# Fitting a minibinder to a loop and helix on the putative nuclease ybcO

How do you grip a surface that mixes exposed backbone, small nonpolar side chains, aromatic rings and charges of both signs? Nonpolar groups benefit from being covered, but any polar group stripped of water needs a new partner. That is the problem posed by this site on ybcO, a putative nuclease from Enterobacteria phage 82.

Target sequence: MADLRKAARGRECQVRIPGVCNGNPETSVLAHIRLTGLCGTGTKPPDLIATIACSACHDEIDRRTHFVDAGYAKECALEGMARTQVIWLKEGVIKA

Starting minibinder, 85 residues: RREAIIREFVRRGRANPRYQPFVAAGEAFLRNPERDDSPAARAVKRLYARVLGRPLDLESFLEWVERDLRASGGRFLFEELARAQ

A model of the two together, with the target as the first chain:
């Protein structure tokens, strides 16, 4: 599996929370998503269970900031993960 | 406060050709958000309610608009206005 953390740098944010997302690909990182049953035992999620996120969206989905509804932020994070996985597949970063 | 947000909205909209067609409707909406029932106004209010998880409150709505303008130049507000035409 390719280095997904490196691959995420410089890419457009896929989380895109209205009123939060800064749209600056220079701030983008691979942001891990915490889901019940995947990381609830004190371990961080796999790099595949992650989204390309700008710095502002990353803070919001990790709940370091609370500008929007928590459920809505989670939806955006999950949509962001789906979009990220499509990018990885199309560019051959991962294989299905 | 509202006037400053409206001026920034107009400035950002005029600076971006993709947003220019929606400046007038957006400005009218921002002047009377609670009373505007146009399809575009309704769409923005639905987005706000979904994003914030609650019905429109003028104070927090204006904060959200201001944040979108600062964070992204109004990207999400302008895109929602465009989607609703």
């Amino acid at each position: 599996m390719a280095d997904l953390r490196k691959a995420a740098r410089g890419r457009e944010c896929q989380v895109r929370i209205p009123g939060v997302c800064n749209g600056n690909p220079e701030t983008s990182v691979l942001a891990h998503i915490r889901l019940t049953g995947l990381c609830g035992t004190g371990t961080k999620p796999p790099d595949l269970i992650a989204t390309i996120a700008c710095s502002a969206c990353h803070d919001e989905i990790d709940r370091r900031t609370h500008f929007v509804d928590a459920g809505y932020a989670k939806e955006c994070a999950l949509e962001g993960m789906a979009r990220t996985q499509v990018i990885w597949l199309k560019e051959g970063v991962i294989k299905a | 406060r509202r006037e400053a947000i409206i001026r920034e909205f107009v400035r950002r909209g005029r600076a971006n050709p993709r947003y220019q067609p929606f400046v007038a409707a957006g400005e009218a909406f921002l002047r009377n958000p609670e009373r505007d029932d146009s399809p575009a106004a309704r769409a923005v209010k639905r987005l706000y309610a979904r994003v914030l998880g609650r019905p429109l409150d003028l104070e927090s709505f204006l904060e959200w608009v201001e944040r979108d303008l600062r964070a992204s130049g109004g990207r999400f507000l302008f895109e929602e206005l465009a989607r609703a035409q």

Every effect below comes from comparing modelled interfaces, so both structures and outcomes are computed rather than measured. Each variant is made from the best design so far, which I call the baseline, and mutations always refer to the binder.

## 1. R67→S + F76→E

Versus the baseline, R67→S + F76→E is predicted to bind far worse. In the starting binder, R67 on helix 4 lies against target G19 and F67, while F76 on helix 5 covers target loop residues R16, I17, P18 and C21. The variant has no reliable placement. Shortening one side chain and trading a ring for a carboxylate plausibly removes too much packing, so the starting design stays.

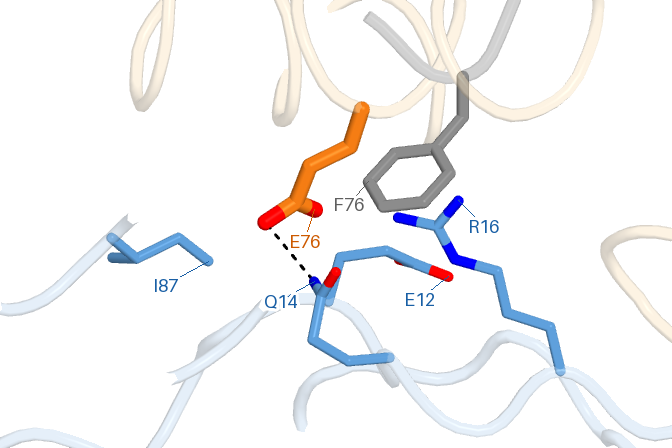
F76→E near target E12, Q14, R16 and I87, with the old binder overlaid on the new pose, the old side chain gray, the new one orange and target residues blue. These views use one predicted model apiece and draw its polar contacts as dashes; the discussion ignores those that don't recur across predictions.

## 2. D68→T + F76→W

If I had to sum up the prediction for D68→T + F76→W in a word, it'd be neutral. On binder helix 4, D68 rests against target G19; threonine also reaches P18 and hydrogen bonds to the G19 backbone. The tryptophan keeps target R16, P18 and C21 but lets go of I17.

New salt bridges appear elsewhere, while binder V51 loses target P18 and binder R67 loses target F67. Gains and losses may simply cancel, and the baseline is unchanged.

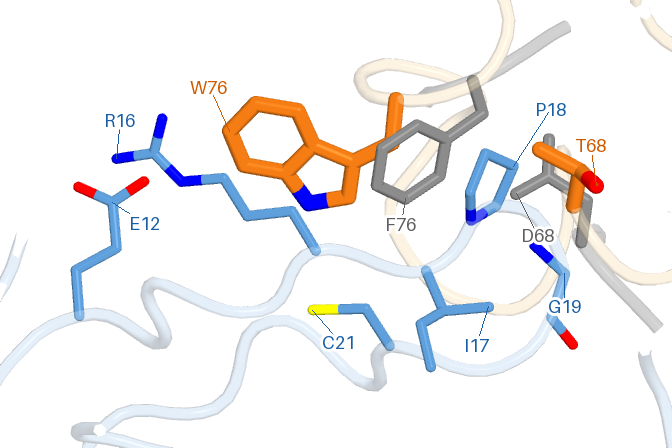
F76→W and D68→T beside target R16, I17, P18, G19 and C21.

## 3. R50→M + G53→Y

R50→M + G53→Y renders the binder far less potent in the prediction. Binder R50, on helix 3, originally leans on target Y72, and G53 in the following loop only grazes target D69. Afterward, the model cannot dock the binder with confidence. Methionine removes a charge, and tyrosine may not tolerate a turn that suits glycine, but the two effects cannot be separated. Neither mutation is kept.

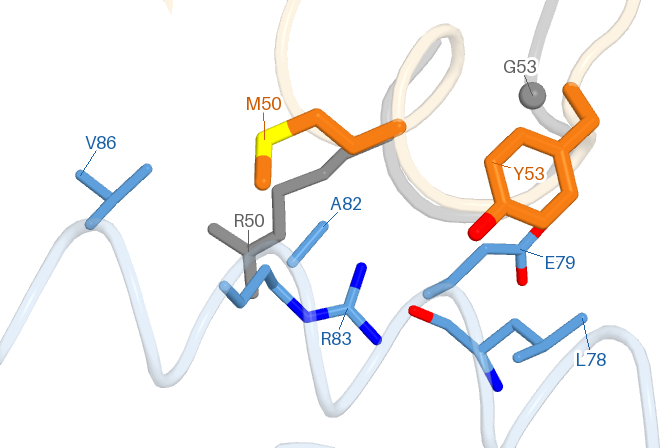
R50→M and G53→Y near target L78, E79, A82, R83 and V86, with the old binder overlaid on the new pose.

## 4. A49→E + V51→T

Compared with the baseline, A49→E + V51→T is expected to bind worse. Position 49 on binder helix 3 has no lasting target contact in either form. Threonine at 51 preserves valine's packing against target V68 and Y72 and its main-chain hydrogen bond with D69, but loses P18.

Binder W64 also loses its hydrogen bond to the target P18 backbone, despite gains at binder L47 and R50. A hydroxyl may sit poorly among these nonpolar neighbours, though the glutamate could matter indirectly. The pair is dropped.

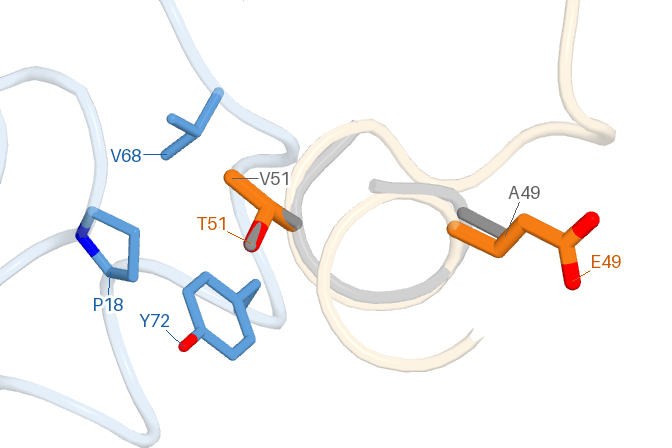
V51→T and A49→E with target P18, V68 and Y72.

## 5. D68→Q + F76→D

The short verdict on D68→Q + F76→D is much worse predicted binding. The baseline touches target G19 through D68 and the surrounding loop through F76, whereas the variant has no trustworthy pose and is discarded. As in variant 1, an acid replaces the ring. Target R16 might seem to invite that, but a carboxylate is probably a poor cover for neighbouring P18 and C21.

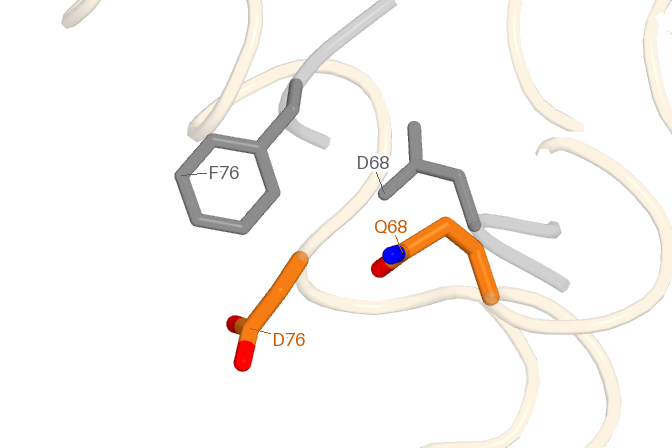
F76→D and D68→Q, with the old binder superimposed on the new pose.

## 6. L52→N + D68→K

L52→N + D68→K leaves the binder with far lower computed affinity. L52 on binder helix 3 only brushes target F67, V68 and D69, and binder D68 sits against target G19. No dependable arrangement emerges for the variant. Asparagine may be too polar for the first spot, or lysine awkward beside the loop, and neither goes forward.

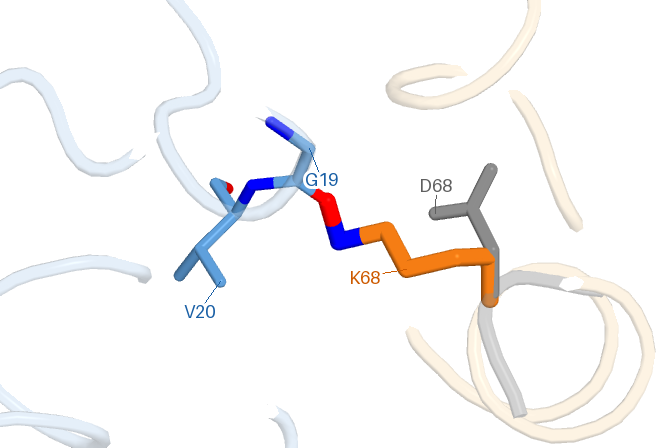
D68→K near target G19 and V20, with the old binder overlaid on the new pose.

## 7. L52→F + A71→L

Against the baseline, L52→F + A71→L is predicted to bind better. Both positions start with only glancing contacts. Phenylalanine now packs against target F67 and V68, and the leucine on helix 4 reaches target V20. Larger nonpolar side chains seem to fill space that was left open, although neither can claim the credit alone.

Binder R50 also gains a salt bridge to target E75, and binder R67 a hydrogen bond to the target G19 backbone. Some packing on target I17 and P18 is lost, but this becomes the new baseline.

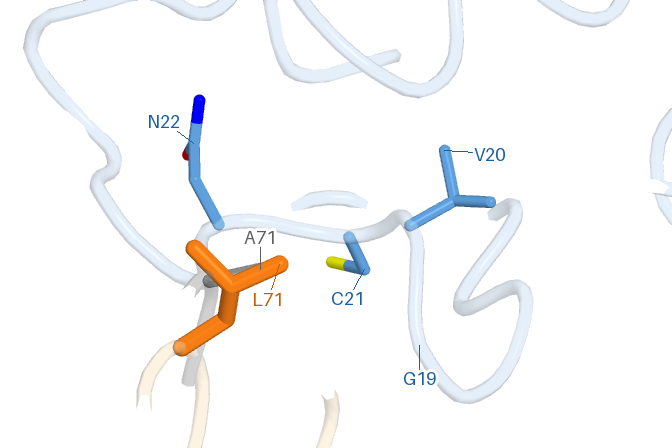
A71→L beside target G19, V20, C21 and N22.

## 8. V51→A + F76→Y

Summed up briefly, the prediction for V51→A + F76→Y is far worse. The mutated residues' own contacts do not explain it: alanine keeps target V68, D69 and Y72, and tyrosine keeps target R16, P18 and C21. Elsewhere, binder D68 loses its hold on target P18 and G19 while other loop contacts form, which suggests a shift in how the binder sits. The baseline remains variant 7.

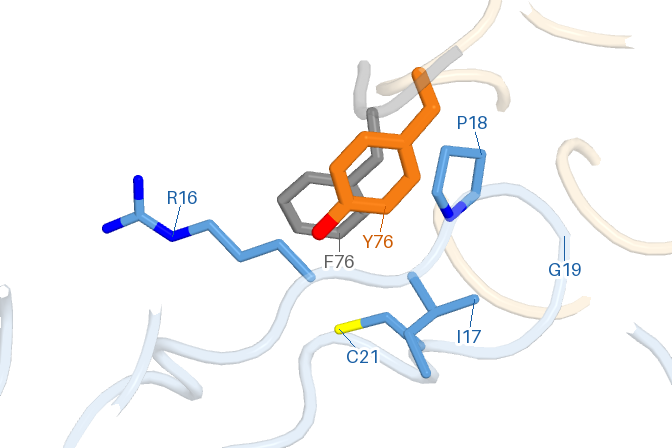
F76→Y with target R16, I17, P18, G19 and C21.

## 9. D68→T + F76→W

D68→T + F76→W, now added to F52 and L71, renders the binder slightly more potent in the model. Threonine retains the hydrogen bond to the target G19 backbone while giving up aspartate's packing, and tryptophan meets the same target R16, P18 and C21 as phenylalanine.

The broader ring may cover them more fully, but the contacts give no clear reason for the gain. This pair is neutral in variant 2, so its small effect may depend on the background. Both mutations join the baseline.

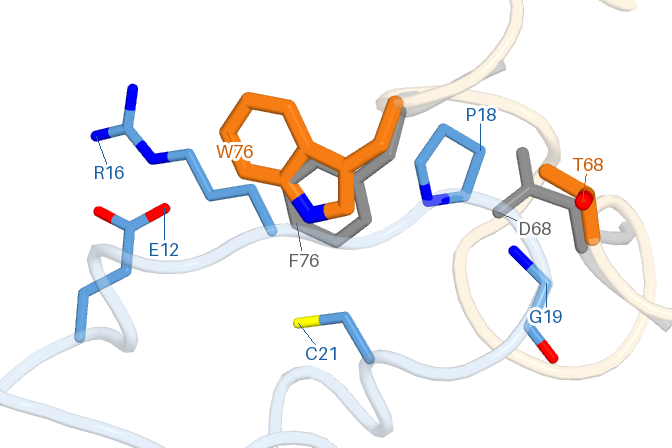
F76→W and D68→T among target E12, R16, P18, G19 and C21.

## 10. R67→G + R75→Y

Relative to the baseline, R67→G + R75→Y is computed to bind far worse. Binder R67 lies along target G19 and F67 and hydrogen bonds to the G19 backbone, while R75 on binder helix 5 pairs with target E12. Without these arginines, the model finds no convincing pose. Losing both polar links is a likely cause, and glycine may also loosen helix 4. Both arginines stay.

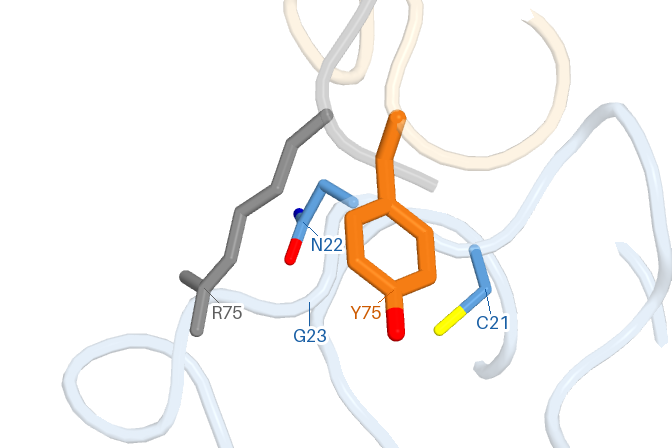
R75→Y near target C21, N22 and G23, with the old binder superimposed on the new pose.

## 11. V51→M + W64→M

In a word, the modelled effect of V51→M + W64→M is neutral. Methionine at 51 trades target V68 for P18 while keeping Y72 and the backbone bond to D69. On helix 4, methionine at 64 cannot replace tryptophan's hydrogen bond to the target P18 backbone, but it packs against P18 and G19.

Other loop contacts reshuffle in both directions. Flexible nonpolar side chains appear acceptable here, but they offer no advantage and are not adopted.

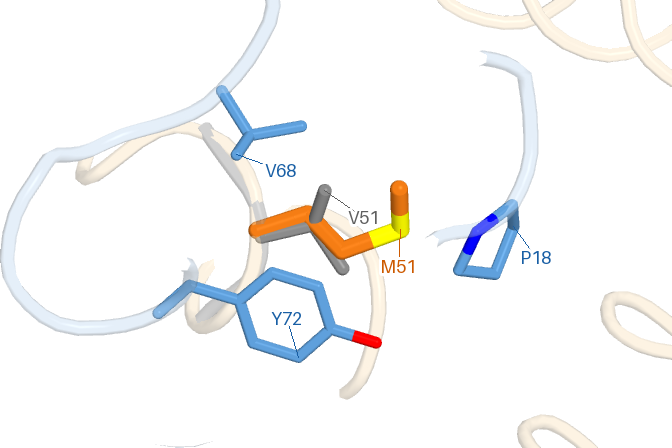
V51→M with target P18, V68 and Y72.

## 12. V51→S + W64→M

V51→S + W64→M makes the binder far weaker by prediction. In the baseline, V51 meets target V68, D69 and Y72, and W64 holds target P18; the variant cannot be placed reliably and is set aside.

It differs from variant 11 only at position 51, so serine in place of methionine accounts for the drop in this background. The likely reason is that a small polar side chain suits this nonpolar patch badly, consistent with threonine in variant 4.

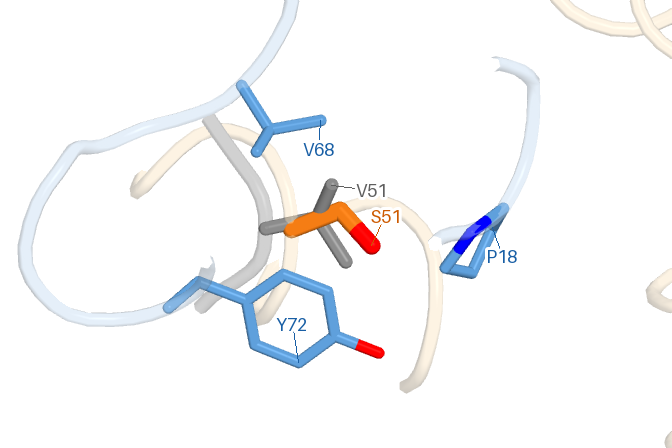
V51→S with target P18, V68 and Y72.

## 13. R50→K + W64→E

Versus the baseline, R50→K + W64→E is expected to bind much worse. Binder R50 combines packing on target Y72 with a salt bridge to E75, and binder W64 both covers target P18 and bonds to its backbone. The variant's pose is uncertain. Lysine at least keeps the charge, so I suspect the glutamate, which cannot donate a hydrogen bond to a backbone carbonyl, but the pairing leaves that unproven. Neither is retained.

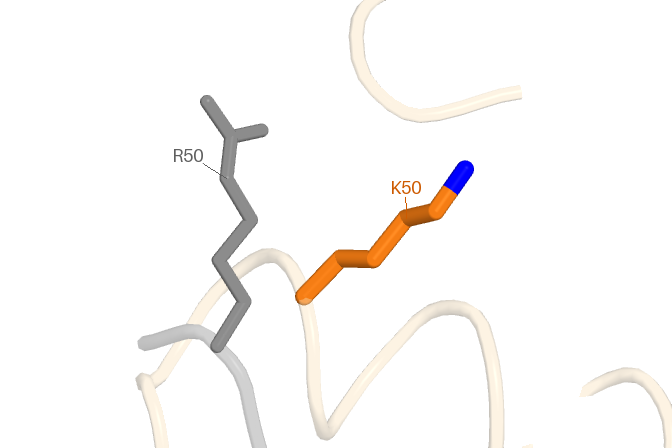
R50→K, with the old binder overlaid on the new pose.

## 14. T68→S + R75→Y

My summary of T68→S + R75→Y would be far worse, as predicted binding goes. Serine only skims target G19, where threonine makes a hydrogen bond, and tyrosine finds no steady partner to replace the salt bridge with target E12.

Binder L71 and W76 also lose loop contacts, although packing on target F67 increases. The binder seems to ease away from the loop, and variant 9 remains the baseline.

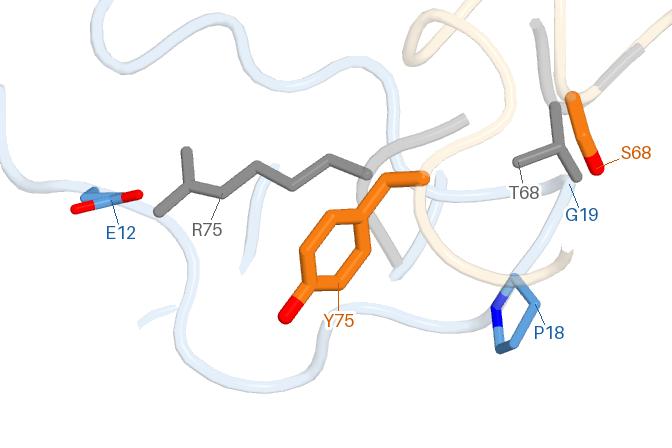
T68→S and R75→Y with target E12, P18 and G19.

## 15. V51→A + T68→S

V51→A + T68→S renders the binder slightly more potent, according to the model. Alanine keeps the backbone bond with target D69 and the contact with Y72 but loses V68, and serine gives up the bond to target G19. These contacts do not explain the gain, but both mutations are carried forward.

Each has appeared in a much poorer variant. That shifts suspicion toward F76→Y in variant 8 and R75→Y in variant 14, though neither tyrosine is tested alone.

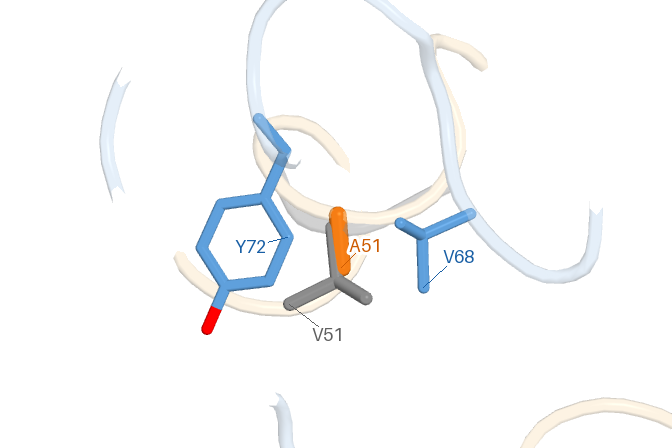
V51→A beside target V68 and Y72.

## 16. L58→E + S72→T

Next to the new baseline, L58→E + S72→T is predicted to bind worse. Both positions lie on binder helix 4, where 58 makes no stable target contact before or after. Position 72 moves from grazing target C21 to packing against N22.

Contacts are gained around helix 3, but binder L71, R75 and W76 lose target V20, E12 and R16, respectively. The added methyl may nudge the binder along the loop, or the glutamate may disturb its fold. The pair is rejected.

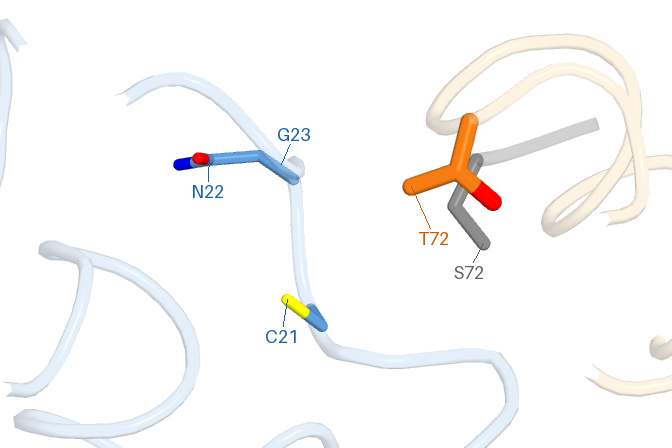
S72→T beside target C21, N22 and G23.

## 17. F52→H + W76→F

Put briefly, the computed outcome of F52→H + W76→F is far worse. Phenylalanine at 52 nestles against target F67 and V68, whereas histidine scarcely reaches F67 and D69. At 76, phenylalanine keeps target R16, P18 and C21 and adds G23. Since F76 serves well in earlier baselines, the more polar ring at 52 is the likelier cause. The baseline holds.

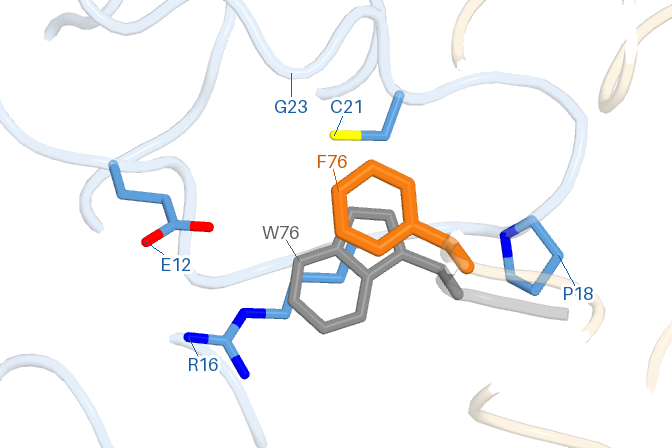
W76→F with target E12, R16, P18, C21 and G23.

## 18. R50→F + W64→L

R50→F + W64→L leaves the binder far less potent in the prediction. The baseline uses R50 against target Y72 and E75 and W64 against target P18, and the variant has no credible docking. Both replacements are nonpolar, but phenylalanine cannot form the salt bridge, and leucine offers less surface and no side-chain hydrogen bond. Hydrophobicity alone is apparently not enough, and neither is kept.

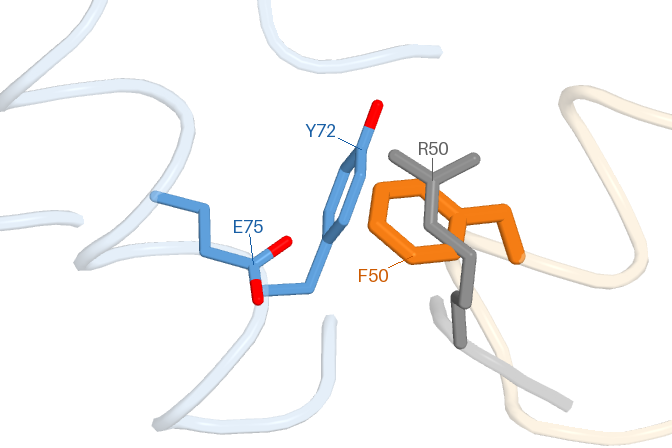
R50→F beside target Y72 and E75.

## What this target wants from a binder

The best design is variant 15, which carries V51→A + L52→F + D68→S + A71→L + F76→W. It is predicted to bind far better than the start, with moderate confidence in the modelled interface.

Final sequence: RREAIIREFVRRGRANPRYQPFVAAGEAFLRNPERDDSPAARAVKRLYARAFGRPLDLESFLEWVERSLRLSGGRWLFEELARAQ

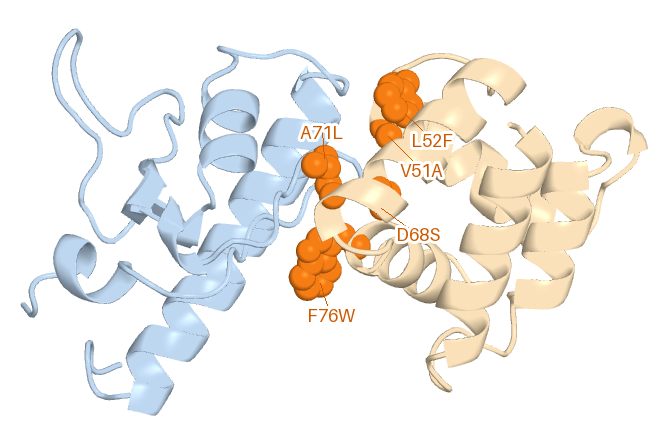
The whole final complex, with the target pale blue, the binder pale orange and side chains that differ from the start as orange spheres.

The predictions favor nonpolar cover for the target loop from R16 to C21, together with hydrogen bonds to its backbone. Binder W64 and R67 supply both, while L71 and W76 add packing, helped by L77 and E80. Phenylalanine also serves at 76, and methionine is tolerated at 64 alongside M51.

On the target patch formed by F67, V68 and Y72, they favor phenylalanine at binder position 52 and a nonpolar residue at 51, whose backbone bonds to target D69. Around these patches, binder arginines 50, 75 and 83 pair with target E75, E12 and E79, respectively. A small polar side chain suffices at binder position 68.

The choices to avoid are acids at binder positions 64 and 76, polar side chains at 51 and 52, replacement of the arginines at 50, 67 and 75, and possibly tyrosine at 76. Because the mutations come in pairs, most of these warnings are inferences, with the clearest evidence being against serine at 51.